# Fitting a Minibinder to a STAS Domain

An arginine stood out from one helix of our target, a long, charged side chain amid a patch of small alanines. The target was a STAS domain-containing protein from Actinoplanes, and the starting design was a 63-residue minibinder that laid two helices across this surface.

Target: MTVPYLPLPAAENEAINVPPPSVTSSGTTALIEIGVRGRWSYELGADVSAGIRQQLVQRPSAMIIDLCELLDAEGTSLALWLATRRACTAIRPPIALALCLPARTMLDRRLRRIDPTRLPRFTTMCEARAAMTKRRKSADLTVRR

Starting design: RRRRRRRRRRRKKLKKKFKKEFLFTYFFFYPFLKEQGFSFSFIPDFFREFRKDFKLIIESVND

A model of the two together, with the target as the first chain:
């Protein structure tokens, strides 16, 4: 048992590359960004669900959920994203929703199989923001309800 | 030698995980929809569609 040059508190050597679980939100009512980090669990899912509820009651024009730092090996978080999409579609005026997640993950594969064309997905936040800004610009020109 | 039993047991365990996730999601969204003033006729339709999503997810586990 030799001495390590210890950075952070955990001396546990199992999950070196796993970020601590967290949920963050930022942005304005024009575009809200929710970041989800860490290993998917029921505890993280509860925190994410609460964060989504908090943002949906604000009726943003658009929302991006950034899952690029989520570790969900079996894609079991899928249910939450699908339910969020349906809520965003049902709210009036509807909230534009997009996900940001890596390609070729189990979650990406499940999303492609079940909802291939209806929930926009991007691999970078830069692309997601660009797409959601363009959509908002078009909506401002066409509809005033 | 009977690797089929290990595969079947793993699929069954994964389906249980999805079922728990769908139940949690249901209990999260039901009160939210009521608090937002959605009609009693809308909420059953919402969960009917959500139940279809669950069926598709379970089918994807078998693949």
């Amino acid at each position: 048992m030799t001495v390590p040059y210890l950075p952070l508190p955990a001396a546990e050597n199992e999950a070196i590359n796993v970020p601590p679980p967290s949920v963050t939100s930022s942005g304005t009512t024009a575009l809200i960004e929710i970041g989800v980090r860490g290993r998917w669990s029921y505890e993280l899912g509860a925190d994410v669900s609460a964060g989504i509820r908090q943002q949906l009651v604000q009726r943003p024009s658009a929302m991006i959920i950034d899952l690029c730092e989520l570790l969900d090996a079996e894609g079991t978080s899928l249910a939450l994203w699908l339910a969020t999409r349906r809520a965003c579609t049902a709210i009036r005026p509807p909230i534009a929703l997009a996900l940001c997640l890596p390609a070729r993950t189990m979650l990406d594969r499940r999303l492609r199989r079940i909802d291939p064309t209806r929930l926009p997905r991007f691999t970078t936040m830069c692309e997601a923001r660009a797409a959601m800004t363009k959509r908002r610009k078009s909506a401002d020109l066409t509809v005033r309800r | 030698r009977r690797r089929r039993r290990r595969r079947r047991r793993r699929r069954k365990k994964l389906k249980k995980k999805f079922k728990k996730e769908f139940l949690f999601t249901y209990f999260f969204f039901y009160p939210f929809l009521k608090e937002q003033g959605f009609s009693f006729s809308f909420i059953p339709d919402f969960f009917r569609e959500f139940r279809k999503d669950f069926k598709l997810i379970i089918e994807s586990v078998n693949d």

Nothing was measured in the laboratory; every structure and every effect on binding was a model's prediction.

We will compare each mutant with its parent, the best design up to that point. Substituted residues always belong to the binder, and the residues they touch belong to the target.

## The central arginine and the edges of the site

We begin with glutamate in place of Asp53, which lay against Leu82 and formed a salt bridge with that arginine, Arg86. According to the structural model, the substitution decreased binding. Glutamate kept both interactions, so the contacts did not explain the loss.

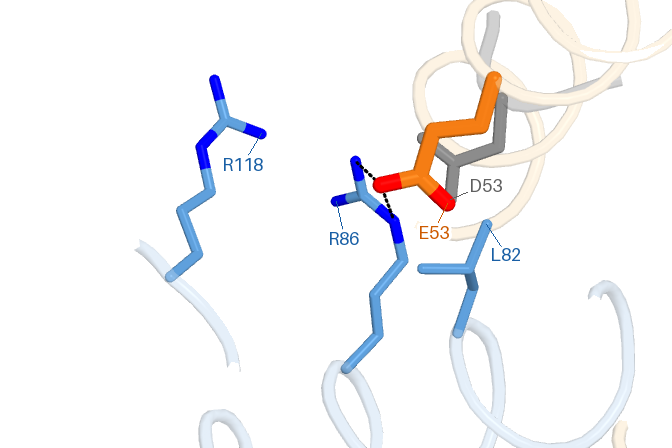
Glutamate (orange) in place of Asp53 (gray), with target residues Leu82, Arg86 and Arg118 in blue. Dashes in these pictures mark polar contacts in a single prediction; the text follows the consensus of the predictions, so the two can differ.

The next mutant had tryptophan in place of Gln36 and valine in place of Ser60. The glutamine had hydrogen-bonded to Arg59, while the serine had hydrogen-bonded to Arg110 and touched Arg113. Predicted affinity went down sharply, and the binder could not be placed reliably. Losing polar partners for the arginines may have mattered, but neither substitution could be blamed alone.

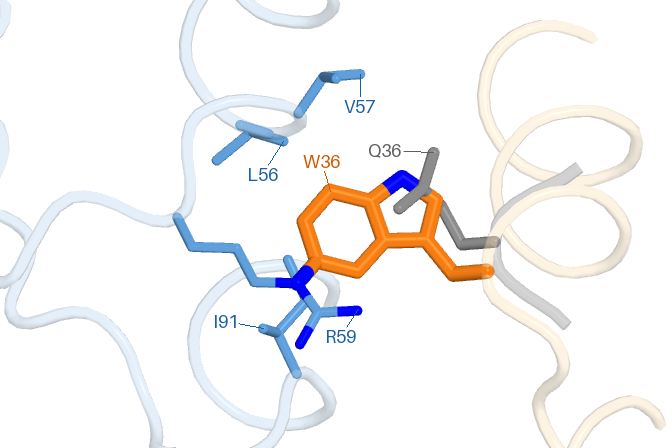
Tryptophan in place of Gln36, with the target's Leu56, Val57, Arg59 and Ile91.

Then came leucine in place of Phe38, a loop residue resting on Ala90 and Ile91. The computed outcome was a decline in binding. Leucine reached only Ala90, suggesting that it was too small to cover this hydrophobic patch.

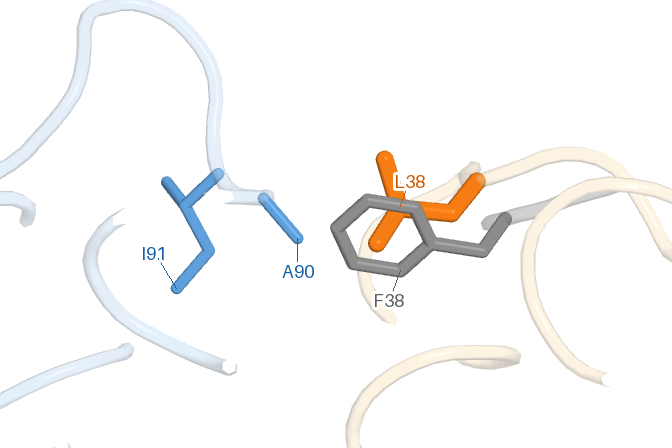
Leucine in place of Phe38, beside the target's Ala90 and Ile91.

Now consider aspartate in place of Val61, which only grazed Arg110 from the end of the second helix. Modelled with the target, this mutant seemed a much weaker binder, with no dependable placement. So marginal a contact hardly explained that, though aspartate may have destabilized the helix end.

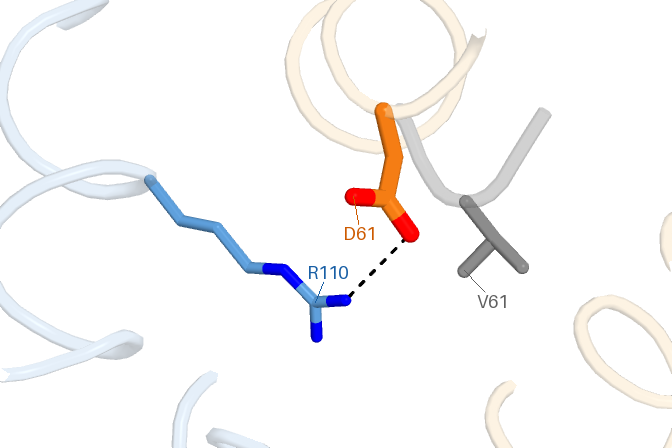
Aspartate in place of Val61, near the target's Arg110.

## The hydrophobic faces of the helices

On the first helix, aspartate went in place of Phe18, whose ring lay against Gly75, Thr76 and Arg110. The model predicted greatly decreased binding and offered no trustworthy arrangement of the complex. A short, charged side chain probably could not cover the surface that the ring had covered.

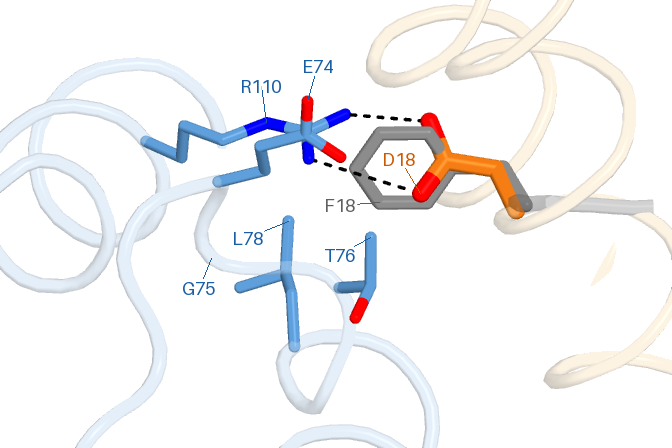
Aspartate in place of Phe18, with the target's Gly75, Thr76 and Arg110.

On the second helix, glutamine went in place of the binder's Leu56, which touched Ile114. Predicted affinity stayed about the same, and the parent was retained. Glutamine still met Ile114, so its methylene groups apparently served well enough.

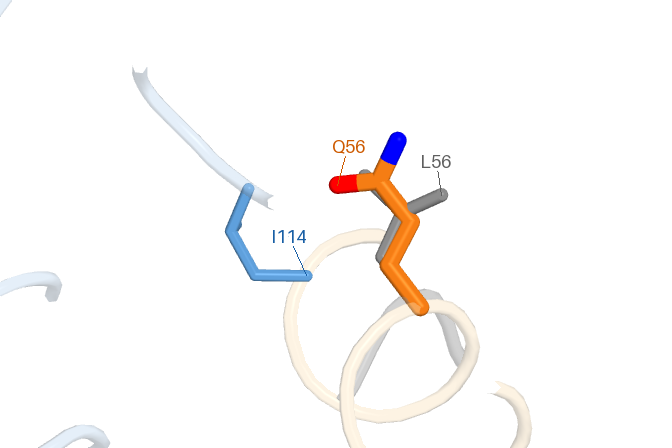
Glutamine in place of the binder's Leu56, beside the target's Ile114.

Another mutant put aspartate in place of Phe46, which leaned on Arg86 and Ala87. The predicted result was a steep decline in binding. Aspartate held no stable contact, despite the nearby arginine. The binder's Phe29 and Phe38 found new partners, but its Phe32 lost the target's Leu56 and Ile91, and its Gln36 lost the bond to Arg59. The ring seemed to help seat the surrounding interface.

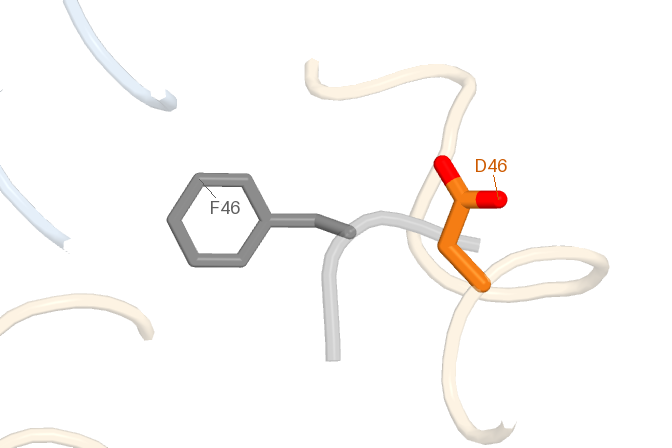
Aspartate in place of Phe46, with the parent laid onto the new pose and no target residue close enough to draw.

Back in the loop, glutamine was tried in place of Phe38, the ring over Ala90 and Ile91. In the modelled complex, this looked like a weaker binder. Glutamine merely brushed both residues. Together with the leucine result, that suggested a need for a broad, nonpolar side chain.

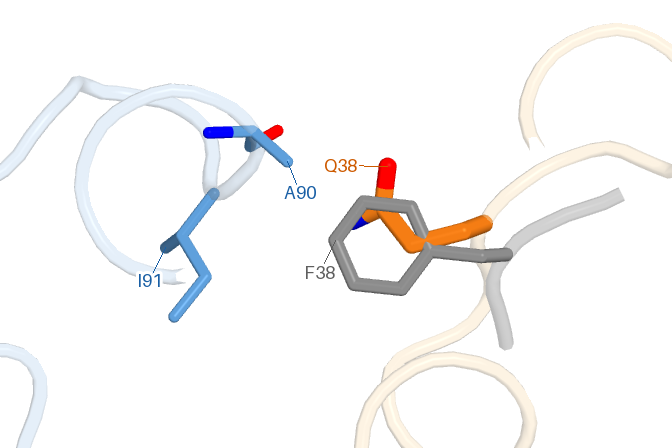
Glutamine in place of Phe38, with the target's Ala90 and Ile91.

Glutamine also went in place of Phe29, which sat on Ala83, Thr84 and Ala87. According to the model, this greatly decreased binding, and no reliable pose emerged. Those small residues presumably formed a shallow floor better filled by a ring than by a flexible amide.

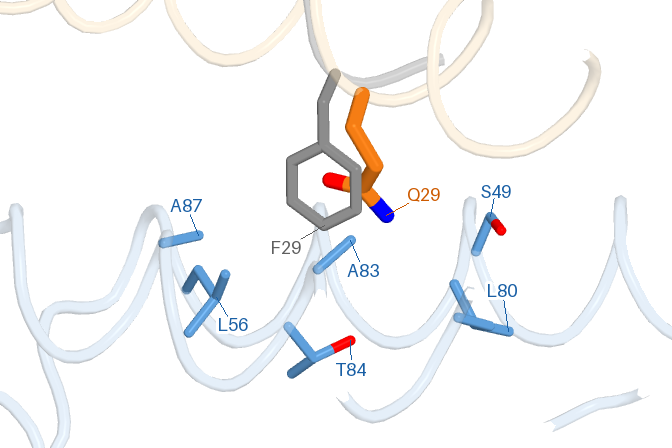
Glutamine in place of Phe29, with the target's Leu80, Ala83, Thr84 and Ala87.

## The Thr76 loop and the adjoining helix

One mutant combined histidine in place of Phe18 with glycine in place of Glu49. The phenylalanine had touched Gly75, Thr76 and Arg110, and the glutamate had lain against Arg86 in a salt bridge. Predicted affinity went up, and this became the parent.

His18 kept Thr76 and hydrogen-bonded to Arg110, while Gly49 bonded to Arg86 through its backbone. Elsewhere on the binder, Thr25 gained Leu80, Lys17 lost Thr76, and Ser60 traded its hydrogen bond to Arg110 for simple contact. Histidine may have offered polarity while preserving a ring, as aspartate could not, but the credit belonged to the pair.

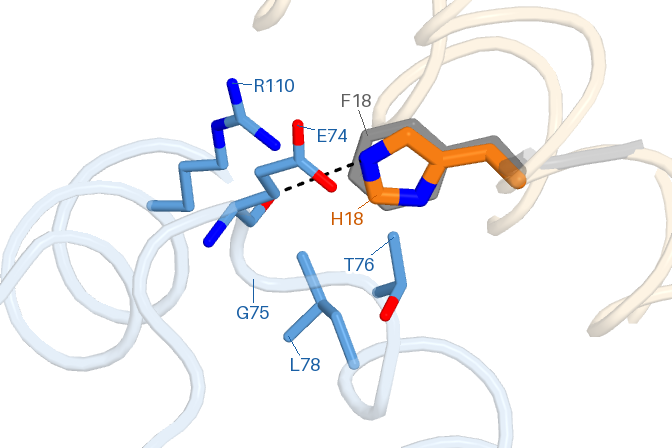
Histidine in place of Phe18, with the target's Gly75, Thr76 and Arg110.

Next came tyrosine in place of Leu14, which touched Glu74, together with glutamine in place of Phe50, which covered Ala79 and Ala83. The computed outcome was a large decline in binding, with the binder's position left uncertain. Stripping a ring from the alanines was a plausible cause, although the tyrosine could also have contributed.

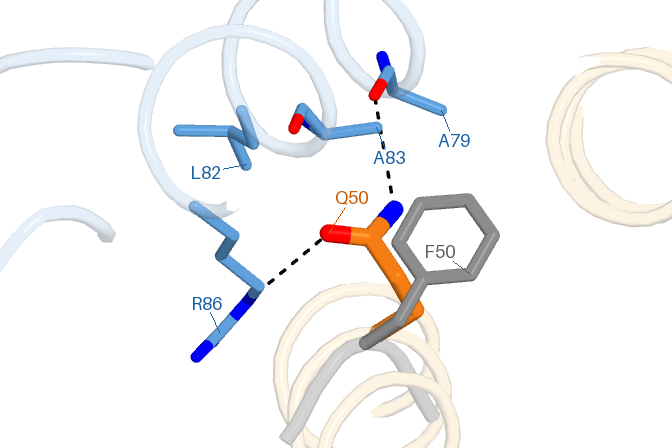
Glutamine in place of Phe50, with the target's Ala79, Leu82, Ala83 and Arg86.

Another pair put lysine in place of Glu21 and histidine in place of Phe22. The glutamate had hydrogen-bonded to Trp40 and touched Tyr42 and Thr76, while the phenylalanine had scarcely reached Ala79. Modelled in complex, the mutant appeared far weaker and found no convincing fit. Either the charge reversal or the loss of hydrophobic bulk might have been responsible.

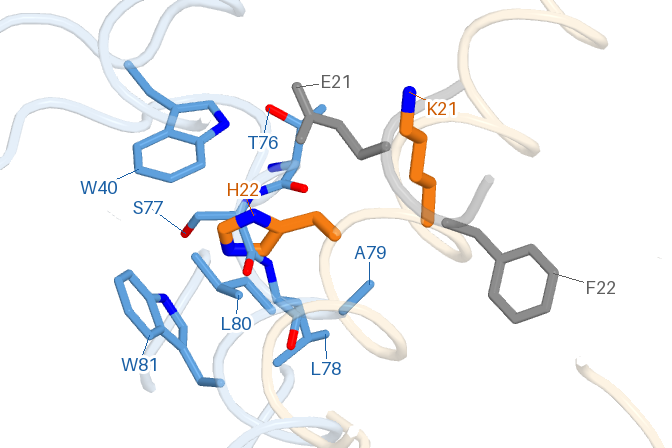
Lysine in place of Glu21 and histidine in place of Phe22, laid onto the parent's pose near the target's Trp40, Thr76 and Ala79.

Aspartate in place of Phe46 was then tried in this parent, where the ring still met Arg86 and Ala87. The structural model indicated greatly decreased binding. Aspartate found no lasting partner and the binder shifted, its Phe28 leaving Ser49 and its Phe32 leaving the target's Leu56 and Ile91. This strengthened the case for Phe46 as an anchor.

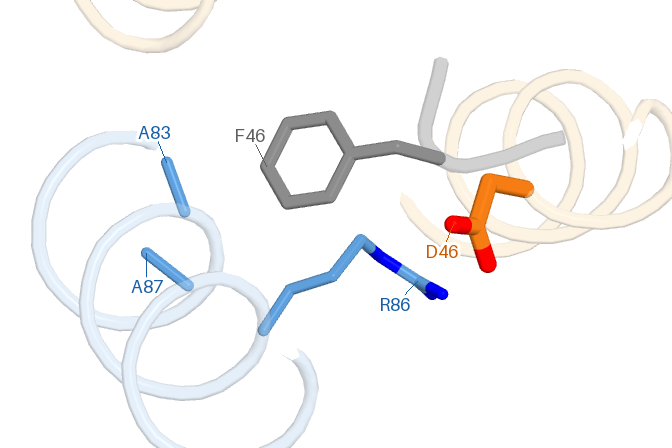
Aspartate in place of Phe46, with the target's Ala83, Arg86 and Ala87.

## The flanks near Tyr42 and Arg110

We turn to glutamine in place of Phe24, which rested on Ala46 and Ser49. Predicted affinity rose, and the substitution was carried forward. Glutamine lay against Tyr42 and Gly45 and hydrogen-bonded to the Tyr42 backbone, while the binder's Glu21 and Asp63 gained packing against Trp40 and Arg113, respectively. An available backbone group probably rewarded an amide here.

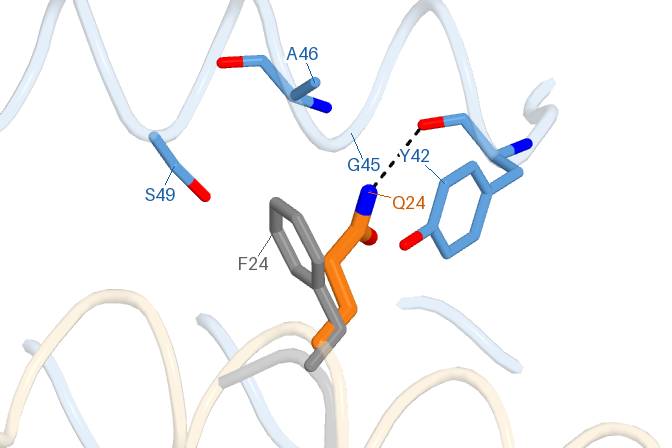
Glutamine in place of Phe24, with the target's Tyr42, Gly45, Ala46 and Ser49.

Aspartate then went in place of Ser60, by now only skimming Arg110, Arg113 and Ile114. The predicted outcome was essentially no change in binding, so the parent stayed. Aspartate formed salt bridges with both arginines, but the binder's Ile57 lost Leu82 and its Asp63 lost contact with Arg113. Gains and losses may have cancelled.

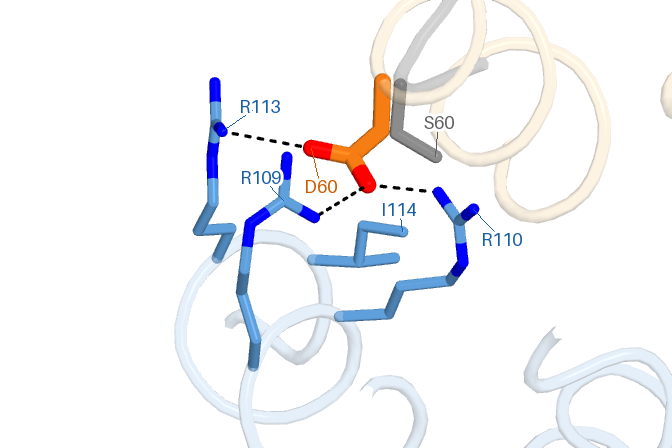
Aspartate in place of Ser60, with the target's Arg110, Arg113 and Ile114.

The following mutant had histidine in place of Lys17, which lay against Glu74 in a salt bridge. Modelled with the target, it seemed no different as a binder and was not kept. Histidine hydrogen-bonded to Glu74, apparently an adequate exchange.

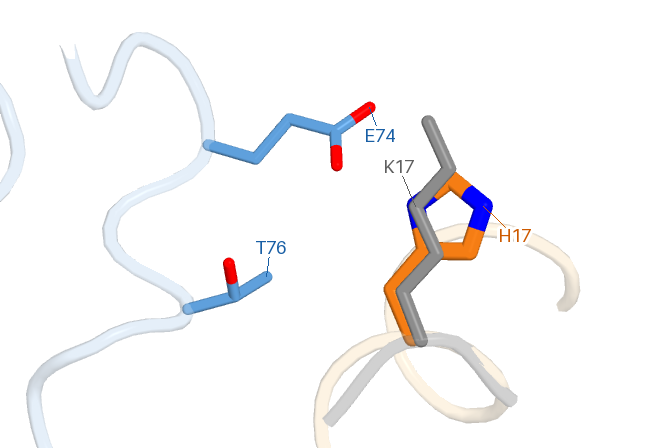
Histidine in place of Lys17, with the target's Glu74 and Thr76.

Now take threonine in place of Glu21, which in this parent touched Trp40 and Thr76. According to the model, binding increased, and the mutant became the parent. Threonine nestled against Thr76 and Ser77 and hydrogen-bonded to the Thr76 backbone. On the binder, Phe28 gained Ala50, and Ser60 bonded to Arg110 as His18 let go of it. A short hydroxyl-bearing side chain probably fitted this loop more closely than a long, charged one.

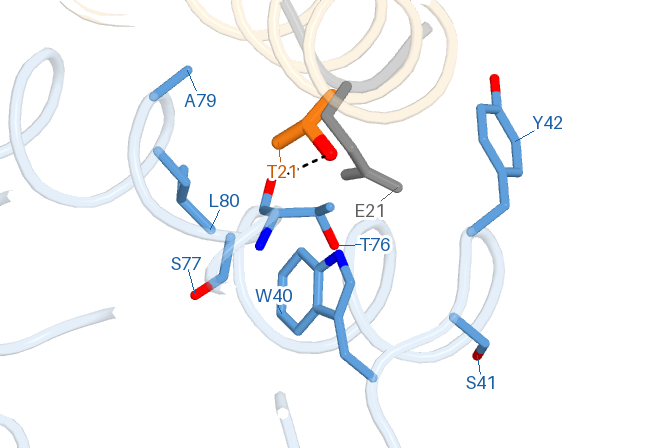
Threonine in place of Glu21, with the target's Trp40, Thr76 and Ser77.

Tyrosine was tried in place of Ile57, which sat among Leu78, Ala79, Leu82 and Ile114. Predicted affinity fell steeply. Tyrosine bonded to the Gly75 backbone and reached Arg110, but abandoned Ala79 and Leu82, while the binder's Leu56 lost Ile114. The new hydrogen bond seemingly could not repay a poorer fit in this hydrophobic pocket.

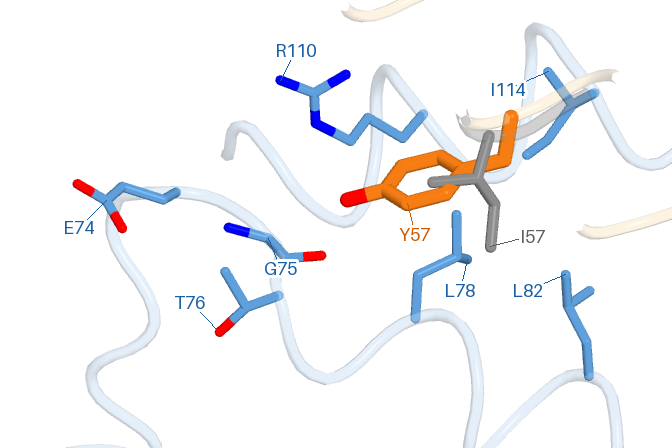
Tyrosine in place of Ile57, with the target's Gly75, Leu78, Leu82, Arg110 and Ile114.

## The whole interface

The best design carried histidine in place of Phe18, threonine in place of Glu21, glutamine in place of Phe24 and glycine in place of Glu49. It was predicted to bind far better than the starting design, with a confidently modelled interface.

Final design: RRRRRRRRRRRKKLKKKHKKTFLQTYFFFYPFLKEQGFSFSFIPDFFRGFRKDFKLIIESVND

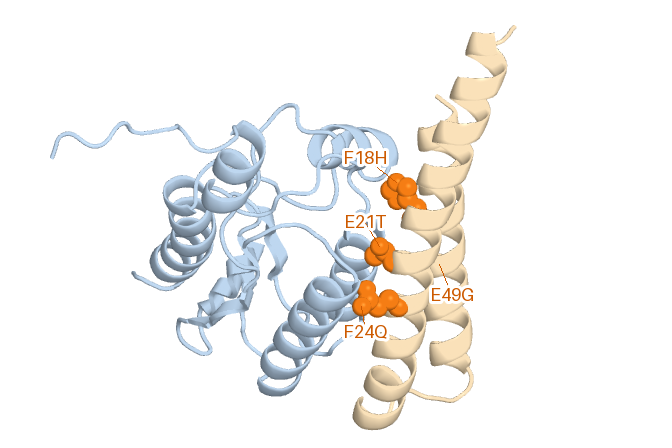
The final complex, with the target in pale blue, the binder in pale orange and the side chains that differ from the start as orange spheres.

So what did this target want? The predictions favored a hydrophobic center, with phenylalanines at binder positions 29, 38, 46 and possibly 50 covering the target's alanine-rich helix and Ile91. They preferred isoleucine to tyrosine at position 57, and aspartate to glutamate at position 53, opposite Arg86.

Around that center, they favored neutral polar side chains that reached the target's backbone: threonine at binder position 21 and glutamine at 24. Histidine at 18 and glycine at 49 were favored as a pair, while positions 17, 56 and 60 each tolerated a polar alternative.

The predictions argued against shrinking the central rings or making them polar, and against aspartate at binder positions 18 and 61. A new hydrogen bond or salt bridge did not guarantee a predicted gain, particularly where hydrophobic packing was lost along the way.